# Mutating a nanobody against a DUF1330 domain-containing protein

The target is a DUF1330 domain-containing protein from Pseudomonadota.

Target sequence: MSAYVIGHVTVRDQEAWAAYRARVPDTLAPWFGELLFRGHLAEVLAGDHPHRAVVALKFPTAREARGWHDSAAYQALLPLRDRAADVTLLRFDGDESSGAD

Starting nanobody, numbered sequentially rather than by an antibody scheme: QVQLVETGGGSVQAGDSLTLSCAASERFSRINYMGWYRQVPGKEREPVAALDLADGFTNYADSVEGRFTISRDNAKNTMYLRMSSLKPEDTAVYYCAASLRGSPRPGEKYWGQGTQVTVSS

Co-folded model of the target and the binder:
Amino acid sequence: MSAYVIGHVTVRDQEAWAAYRARVPDTLAPWFGELLFRGHLAEVLAGDHPHRAVVALKFPTAREARGWHDSAAYQALLPLRDRAADVTLLRFDGDESSGAD
Amino acid sequence: QVQLVETGGGSVQAGDSLTLSCAASERFSRINYMGWYRQVPGKEREPVAALDLADGFTNYADSVEGRFTISRDNAKNTMYLRMSSLKPEDTAVYYCAASLRGSPRPGEKYWGQGTQVTVSS
């Protein structure tokens, strides 16, 4: 069952953020992670949401999503990430049929 | 930018073993990731095995864990996939993939042309 990692991001240092973004894709491949999409907040349709950008990653399983997040390669990027942006990073497990669609 | 050539595919019986090879046109010091993927007609390509060339970390899809082993020969710039206890469900075209260190498009993969593996019951 697929796992998804959703990052809600508010960038504070654009140069540091660009450097972080340049390094993340190489951390994903050993864990079979792939970028689904990135986006910027255009409109809040309901509720409150504090962040201005979003990134969505997909992994084949929760084990690979957790393995990626806890990996030495990704954890080494945390000082850069923390300087670059405020990030809320969430893991979701895919529902059977809705996750597939 | 990098060329990958898979060899070693073929037709075997369930329970047999088969080893695939992927020769790279670049030195492994220029490559940060190599992996094996497979595709059944009409389905999306799925990951099988991963090799992080920086530290030697390996990862396997759950469906092949314990049966498949990825390895490498740095002198030959060649990665291998040793497949044992093969099942009909392993029938697919197998592709190798690589990404380069320091690429201007990080995470972009280069792909081989694929090699067919067919496992009969």
């Amino acid at each position: 069952m697929s796992a998804y990692v959703i990052g809600h991001v508010t960038v504070r240092d654009q140069e540091a953020w660009a450097a972080y973004r340049a390094r993340v894709p190489d951390t994903l491949a050993p864990w079979f992670g792939e970028l689904l999409f990135r986006g910027h907040l255009a409109e809040v349709l309901a509720g409150d949401h504090p962040h201005r950008a979003v990134v969505a990653l997909k992994f084949p399983t929760a084990r690979e999503a957790r393995g990626w997040h806890d990996s030495a390669a990704y954890q080494a990027l945390l000082p850069l990430r923390d300087r670059a942006a405020d990030v809320t990073l969430l893991r979701f497990d895919g529902d059977e049929s809705s996750g597939a669609d | 930018q990098v060329q990958l050539v898979e060899t070693g595919g073929g037709s075997v019986q369930a329970g047999d073993s088969l080893t695939l090879s992927c020769a790279a046109s670049e030195r492994f010091s220029r490559i940060n990731y190599m992996g094996w993927y497979r595709q059944v007609p009409g389905k999306e390509r799925e990951p099988v095995a991963a090799l992080d060339l920086a530290d030697g970390f390996t990862n396997y899809a759950d469906s092949v864990e314990g049966r498949f082993t990825i390895s490498r020969d740095n002198a030959k710039n060649t990665m291998y996939l040793r497949m044992s206890s093969l099942k009909p469900e392993d029938t697919a075209v197998y592709y190798c993939a690589a990404s380069l260190r320091g690429s201007p498009r990080p995470g972009e993969k280069y792909w081989g042309q694929g090699t067919q593996v067919t496992v009969s019951s």

Every structure here is predicted and every binding outcome is computed from its interface, with nothing measured.

## 1. A50T+F57P

Both mutations fall in the binder's CDR2, where Ala50 rests against target Pro30 and Phe32, and Phe57 against target Pro30 and Trp31. Against the target, the A50T+F57P variant is predicted to perform far worse than the starting design, which remains the incumbent.

No reliable binding pose emerges. Branched threonine may crowd a snug site, while proline removes an aromatic face and constrains the backbone. Either could be responsible.

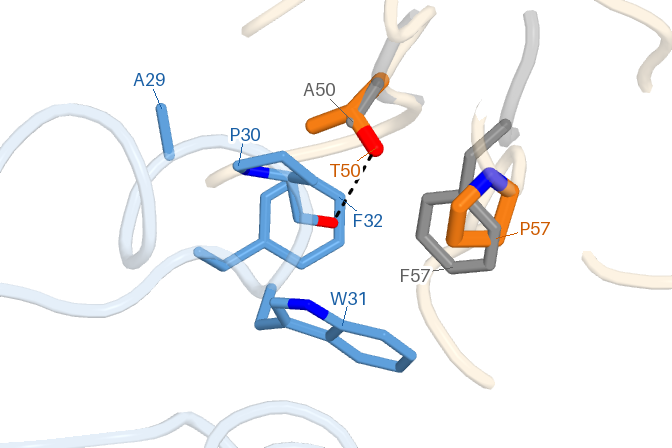
A50T+F57P beside target Ala29, Pro30, Trp31 and Phe32, with old side chains gray, new ones orange and target residues blue. The close-ups each come from a single predicted structure, whose polar contacts are dashed; the text counts only contacts that most of the models share.

## 2. P106K

Lysine replaces the binder's CDR3 Pro106, which lies against Ala22 in a target helix. For mutant P106K, predicted target binding is greatly diminished.

The nanobody can no longer be placed with confidence. A long, charged side chain is probably a poor substitute for a compact ring that both stiffens the loop and meets a nonpolar surface.

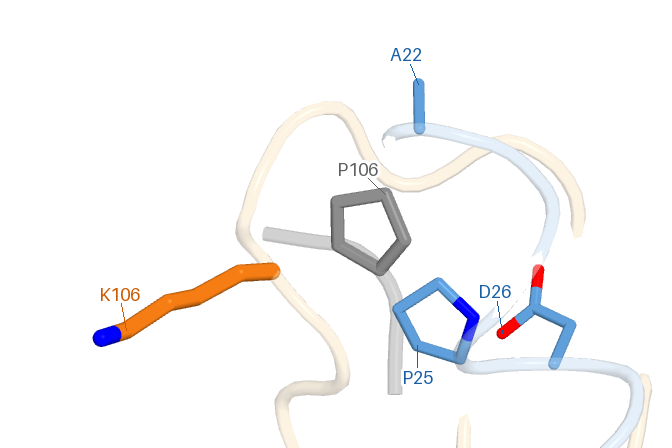
P106K laid onto the incumbent's pose, near target Ala22, Pro25 and Asp26.

## 3. N32G+A50K

The binder's CDR1 Asn32 hydrogen-bonds to target Asp26, and its Ala50 touches target Pro30 and Phe32. When N32G+A50K is introduced into the incumbent, modelled binding is severely weakened.

The arrangement of the complex is uncertain. Glycine cannot supply the side-chain hydrogen bond, and lysine would bring bulk and charge to a hydrophobic patch, but the two effects cannot be separated.

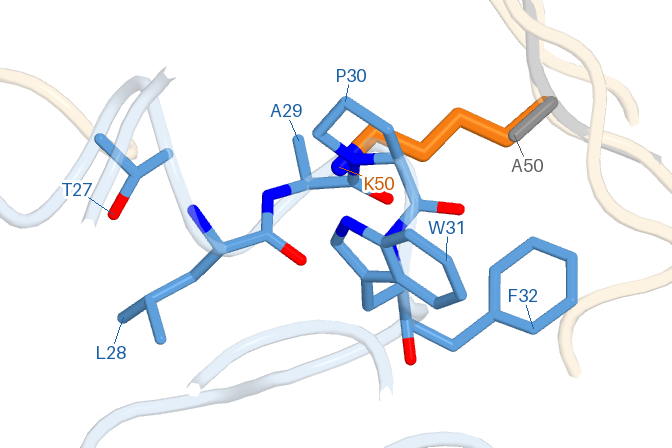
A50K overlaid on the incumbent's pose, with target residues including Ala29, Pro30, Trp31 and Phe32.

## 4. K109F

Lys109, in the binder's CDR3, has no lasting contact with the target. The K109F variant is predicted to perform better than the incumbent and takes its place.

Phe109 settles against target Ala29. The ring probably extends the hydrophobic interface by covering a methyl group that binder Tyr33 also touches, and it does so without giving up an established contact.

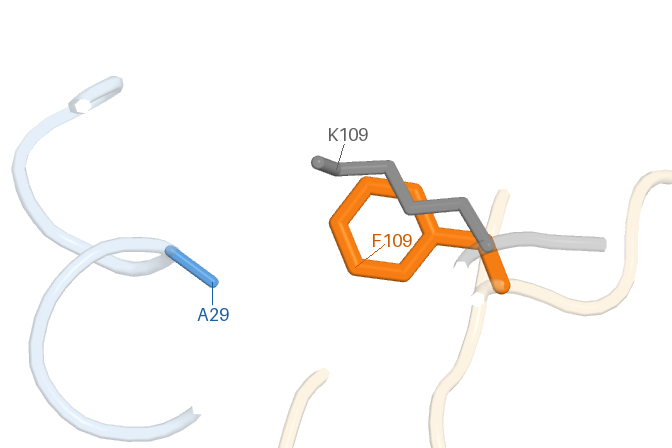
K109F beside target Ala29.

## 5. F28L+E108Y

Neither Phe28 in the binder's CDR1 nor Glu108 in its CDR3 touches the target consistently. For mutant F28L+E108Y, computed target binding is enhanced, and both mutations are carried forward with K109F.

Leu28 and Tyr108 form no persistent contacts either, and binder Asn59 loses some packing against target Phe32 and Glu64. The contacts do not explain the gain, and neither mutation can be credited alone.

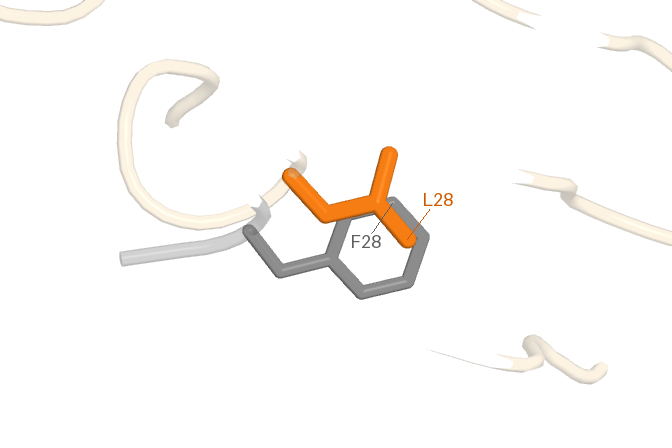
F28L, with no target residue near enough to draw.

## 6. A50Q+F57A

Binder Ala50 and Phe57 together cover the target's Pro30, Trp31 and Phe32. When A50Q+F57A is introduced into the incumbent, predicted binding is sharply weakened.

There is no dependable pose to inspect. Glutamine may be too large and polar for position 50, while alanine at 57 gives up most of the surface that meets the target's rings.

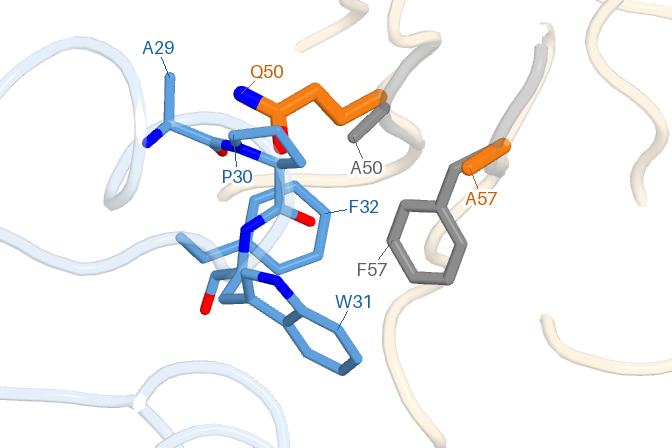
A50Q+F57A laid onto the incumbent's pose, near target Ala29, Pro30, Trp31 and Phe32.

## 7. F57Y+G107E

Binder Phe57 leans on target Pro30 and Trp31. CDR3 Gly107, whose backbone initially hydrogen-bonds to target Asp26, only grazes that residue and Pro25 in the incumbent. Against the target, the F57Y+G107E variant is expected to perform much worse than the incumbent.

No convincing complex is predicted. Glutamate could repel target Asp26 or strain the loop, and tyrosine's hydroxyl could be costly to bury.

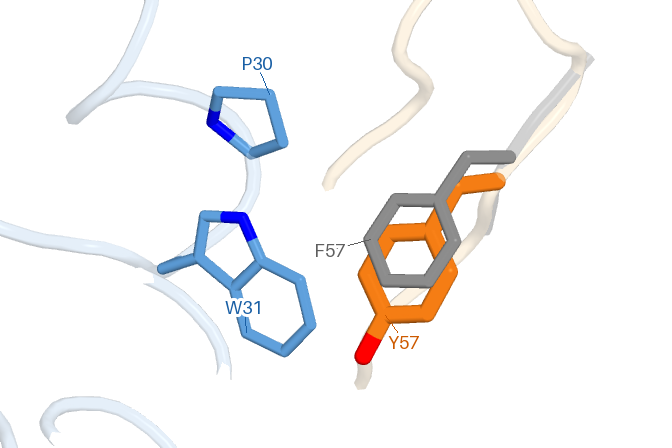
F57Y beside target Pro30 and Trp31.

## 8. P106V

In the incumbent, binder Pro106 meets both Ala22 and Pro25 of the target helix. For mutant P106V, modelled target binding is diminished.

Val106 keeps the contact with target Pro25 but loses Ala22. Being small and nonpolar is apparently not enough here, which suggests that proline's shape or backbone restraint matters.

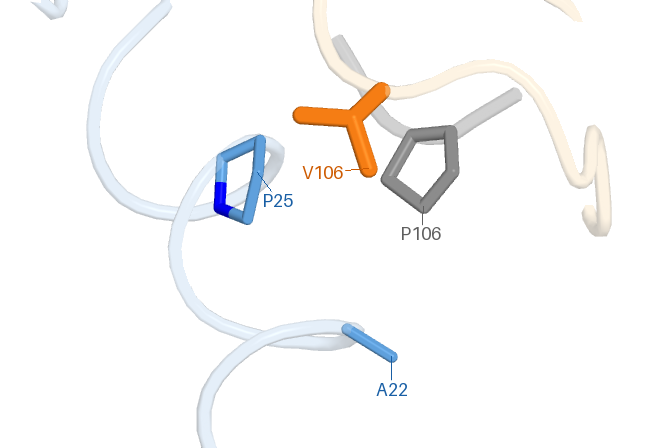
P106V beside target Ala22 and Pro25.

## 9. N59S

The binder's CDR2 Asn59 hydrogen-bonds to target Arg63 and Glu64 and to the backbone of target Pro30. When N59S is introduced into the incumbent, computed binding is greatly weakened.

The binding geometry becomes uncertain. Serine is still polar but shorter, and probably cannot span the gap between the target's loop and the neighboring helix.

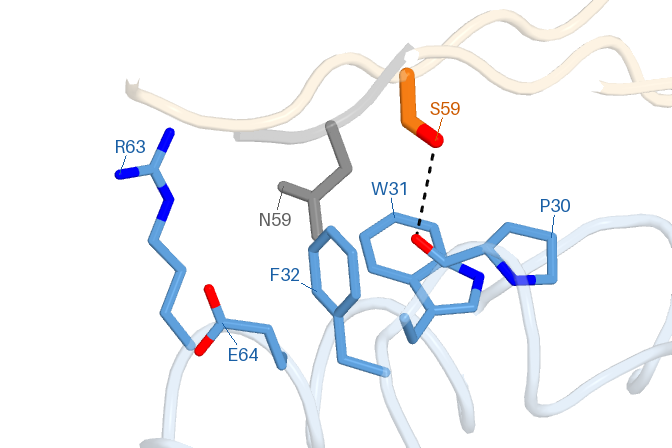
N59S among target Pro30, Trp31, Phe32, Arg63 and Glu64.

## 10. N59H

Histidine now replaces the same binder Asn59, with its hydrogen bonds to target Pro30, Arg63 and Glu64. Against the target, the N59H variant is predicted to perform better than the incumbent, and the mutation is kept.

His59 packs against target Trp31, Phe32 and Glu64, and retains a hydrogen bond only to Glu64. Its flat, polar ring appears to suit a site where aromatic and acidic residues meet. The added packing probably outweighs both the lost hydrogen bonds and a new like-charge approach between binder Asp62 and target Glu64.

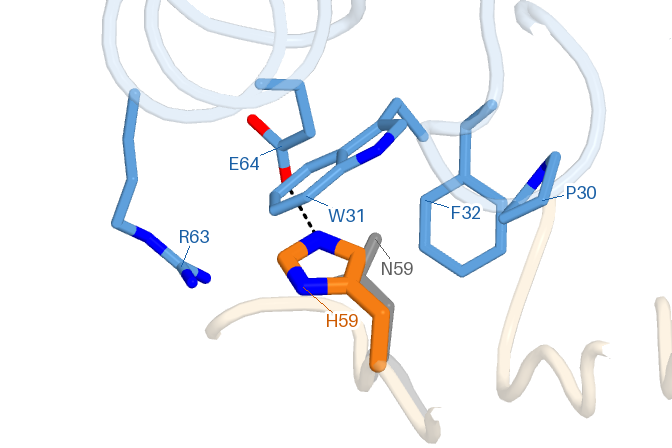
N59H among target Pro30, Trp31, Phe32, Arg63 and Glu64.

## 11. Y33W

Tyr33, in the binder's CDR1, lies across target Ala29 and Pro30. For mutant Y33W, predicted target binding is strongly diminished.

Trp33 keeps both contacts and adds a hydrogen bond to the backbone of target Ala29, while binder Asn32 gains packing against target Asp26. These contacts do not account for the loss. The larger ring may introduce strain, so extra contacts need not mean a better design.

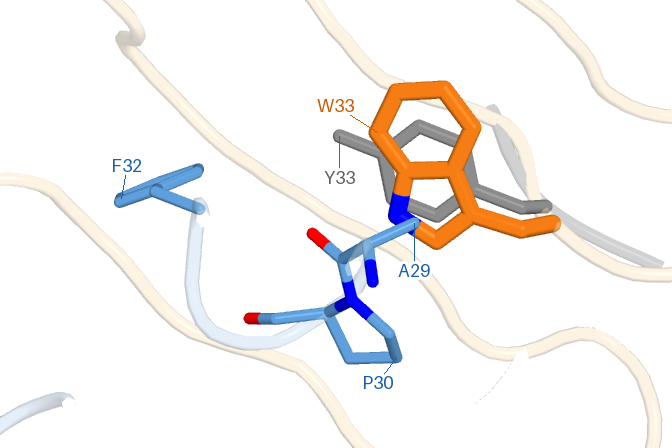
Y33W beside target Ala29, Pro30 and Phe32.

## 12. Y33F+G107V

Binder Tyr33 covers target Ala29 and Pro30, while binder Gly107 brushes target Pro25 and Asp26. When Y33F+G107V is introduced into the incumbent, modelled binding is weakened.

Phe33 preserves the tyrosine's packing and Val107 meets target Pro25, but binder Pro106 loses target Ala22. Valine may nudge CDR3 out of position, although a cost from removing the tyrosine hydroxyl cannot be excluded.

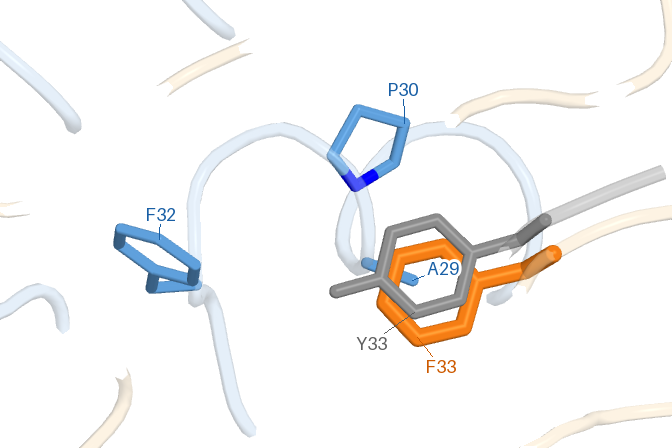
Y33F beside target Ala29, Pro30 and Phe32.

## 13. N32Y

Binder Asn32 offers a hydrogen bond to target Asp26. Against the target, the N32Y variant is expected to perform worse than the incumbent.

Tyr32 also hydrogen-bonds to that aspartate and adds packing against it, so the contacts leave the decline unexplained. A compact amide may simply fit more easily than a long aromatic side chain.

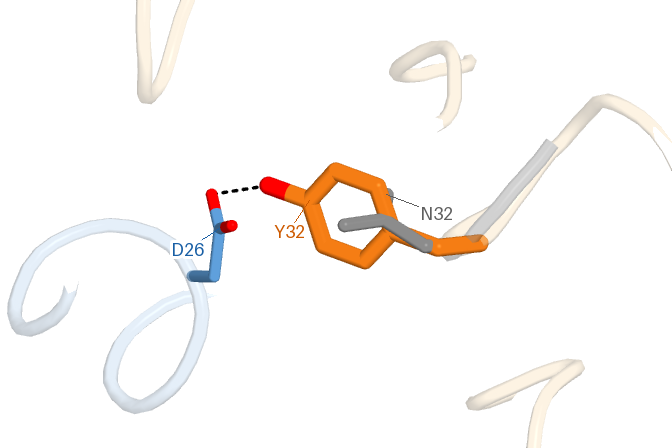
N32Y beside target Asp26.

## 14. H59V+P106F

Binder His59 engages target Trp31, Phe32 and Glu64, and binder Pro106 sits on target Ala22 and Pro25. For mutant H59V+P106F, computed target binding is severely diminished.

The prediction yields no trustworthy pose. Valine's side chain cannot hydrogen-bond to target Glu64, and phenylalanine trades proline's rigidity for bulk, so separate parts of the interface may suffer at once.

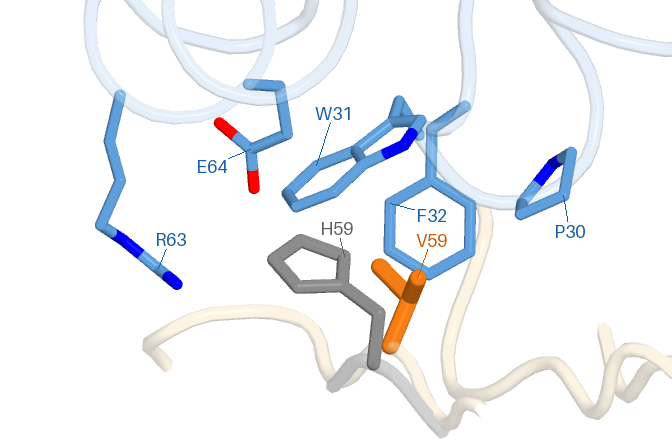
H59V overlaid on the incumbent's pose, among target Pro30, Trp31, Phe32, Arg63 and Glu64.

## 15. F57Y+P106I

These mutations alter binder Phe57, next to target Pro30 and Trp31, and binder Pro106, next to target Ala22 and Pro25. When F57Y+P106I is introduced into the incumbent, predicted binding is greatly weakened.

The nanobody's placement is unresolved. A penalty from isoleucine would fit the other replacements of Pro106. Both designs containing F57Y fare badly, but neither isolates its effect.

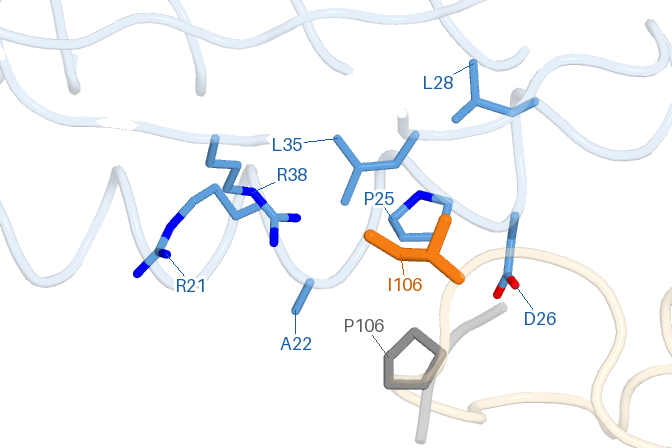
P106I laid onto the incumbent's pose, with target residues including Arg21, Ala22, Pro25 and Asp26.

## 16. F57M+G107S

Binder Phe57 contacts target Pro30 and Trp31, whereas binder Gly107 only skims target Pro25 and Asp26. Against the target, the F57M+G107S variant is predicted to perform worse than the incumbent.

Met57 keeps the phenylalanine's partners, Ser107 makes no stable contact, and binder Pro106 again loses target Ala22. The resemblance to the design containing G107V suggests a shifted CDR3, though flexible methionine may also pack less well than a ring.

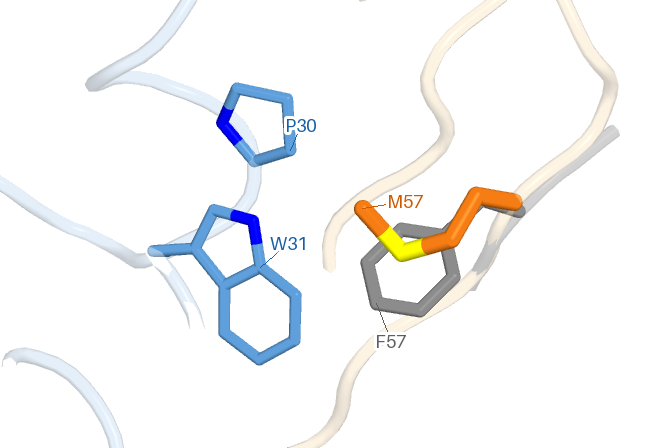
F57M beside target Pro30 and Trp31.

## 17. G107D

Binder Gly107, at the fringe of target Pro25 and Asp26, now changes alone. For mutant G107D, modelled target binding is diminished.

Asp107 makes only glancing contact with target Pro25. Binder Glu65 gains a salt bridge to target Arg63, but binder Pro106 loses target Ala22. That loss accompanies valine, serine and aspartate alike, suggesting that the loop needs glycine's small size or backbone freedom. Repulsion from target Asp26 may add to the cost.

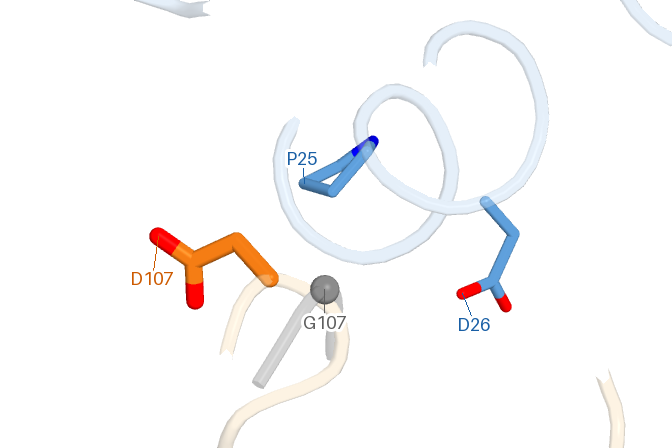
G107D beside target Pro25 and Asp26.

## 18. F57T+F109I

Two binder rings are replaced: Phe57, against target Pro30 and Trp31, and Phe109, against target Ala29. When F57T+F109I is introduced into the incumbent, computed binding is sharply weakened.

Thr57 has no consistent partner, and Ile109 scarcely reaches target Ala29. The hydrogen bond from binder Asn32 also moves from the side chain of target Asp26 to its backbone. The smaller, branched residues probably lack the reach of the rings, though their separate costs are unknown.

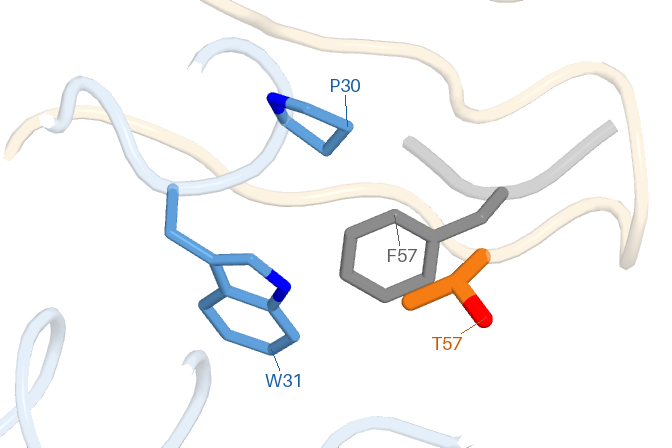
F57T beside target Pro30 and Trp31.

## The best design and what the target favors

The best design is the incumbent from design 10, carrying F28L+N59H+E108Y+K109F. It is predicted to bind far better than the starting nanobody, with a confidently modelled interface.

Final sequence: QVQLVETGGGSVQAGDSLTLSCAASERLSRINYMGWYRQVPGKEREPVAALDLADGFTHYADSVEGRFTISRDNAKNTMYLRMSSLKPEDTAVYYCAASLRGSPRPGYFYWGQGTQVTVSS

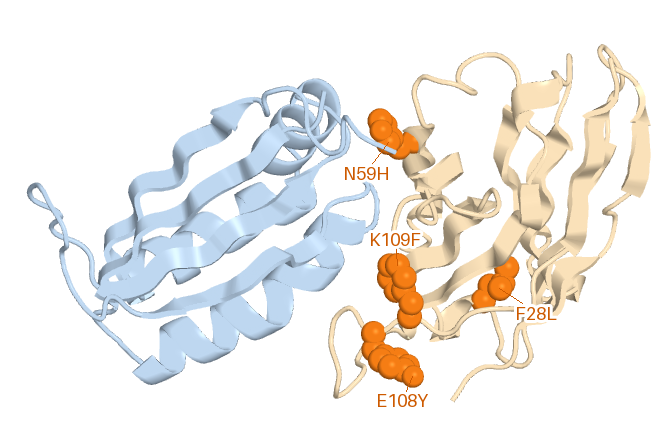
The whole final complex, with the target pale blue, the binder pale orange and side chains that differ from the start as orange spheres.

The predictions favor close, largely nonpolar coverage of the target from Ala29 to Phe32. On the binder, that means tyrosine at 33, phenylalanine at 109 and probably alanine at 50 and phenylalanine at 57, although those last two change only in double mutants. At binder position 59 they favor histidine, which combines ring packing with a hydrogen bond to target Glu64. Along the target's Ala22, Pro25 and Asp26, they favor compact binder residues: rigid Pro106, Gly107 beside it and hydrogen-bonding Asn32.

Several unmutated binder positions complete the modelled interface. Pro47 meets target Phe32, Asp52 meets target Pro30, and the Tyr60 backbone hydrogen-bonds to target Arg63. Binder Asp62 and Lys43 form salt bridges with target Arg63 and Asp101, respectively. Binder Leu28 and Tyr108 help as a pair, for no evident reason.

In the binder, the predictions disfavor replacing Pro106, adding a side chain at 107, shortening 59 to serine, and enlarging 32 to tyrosine or 33 to tryptophan. Extra bulk at 50 and loss of the ring at 57 also look unfavorable. The gains that can be traced come from adding rings at 59 and 109 while leaving the surrounding residues in place.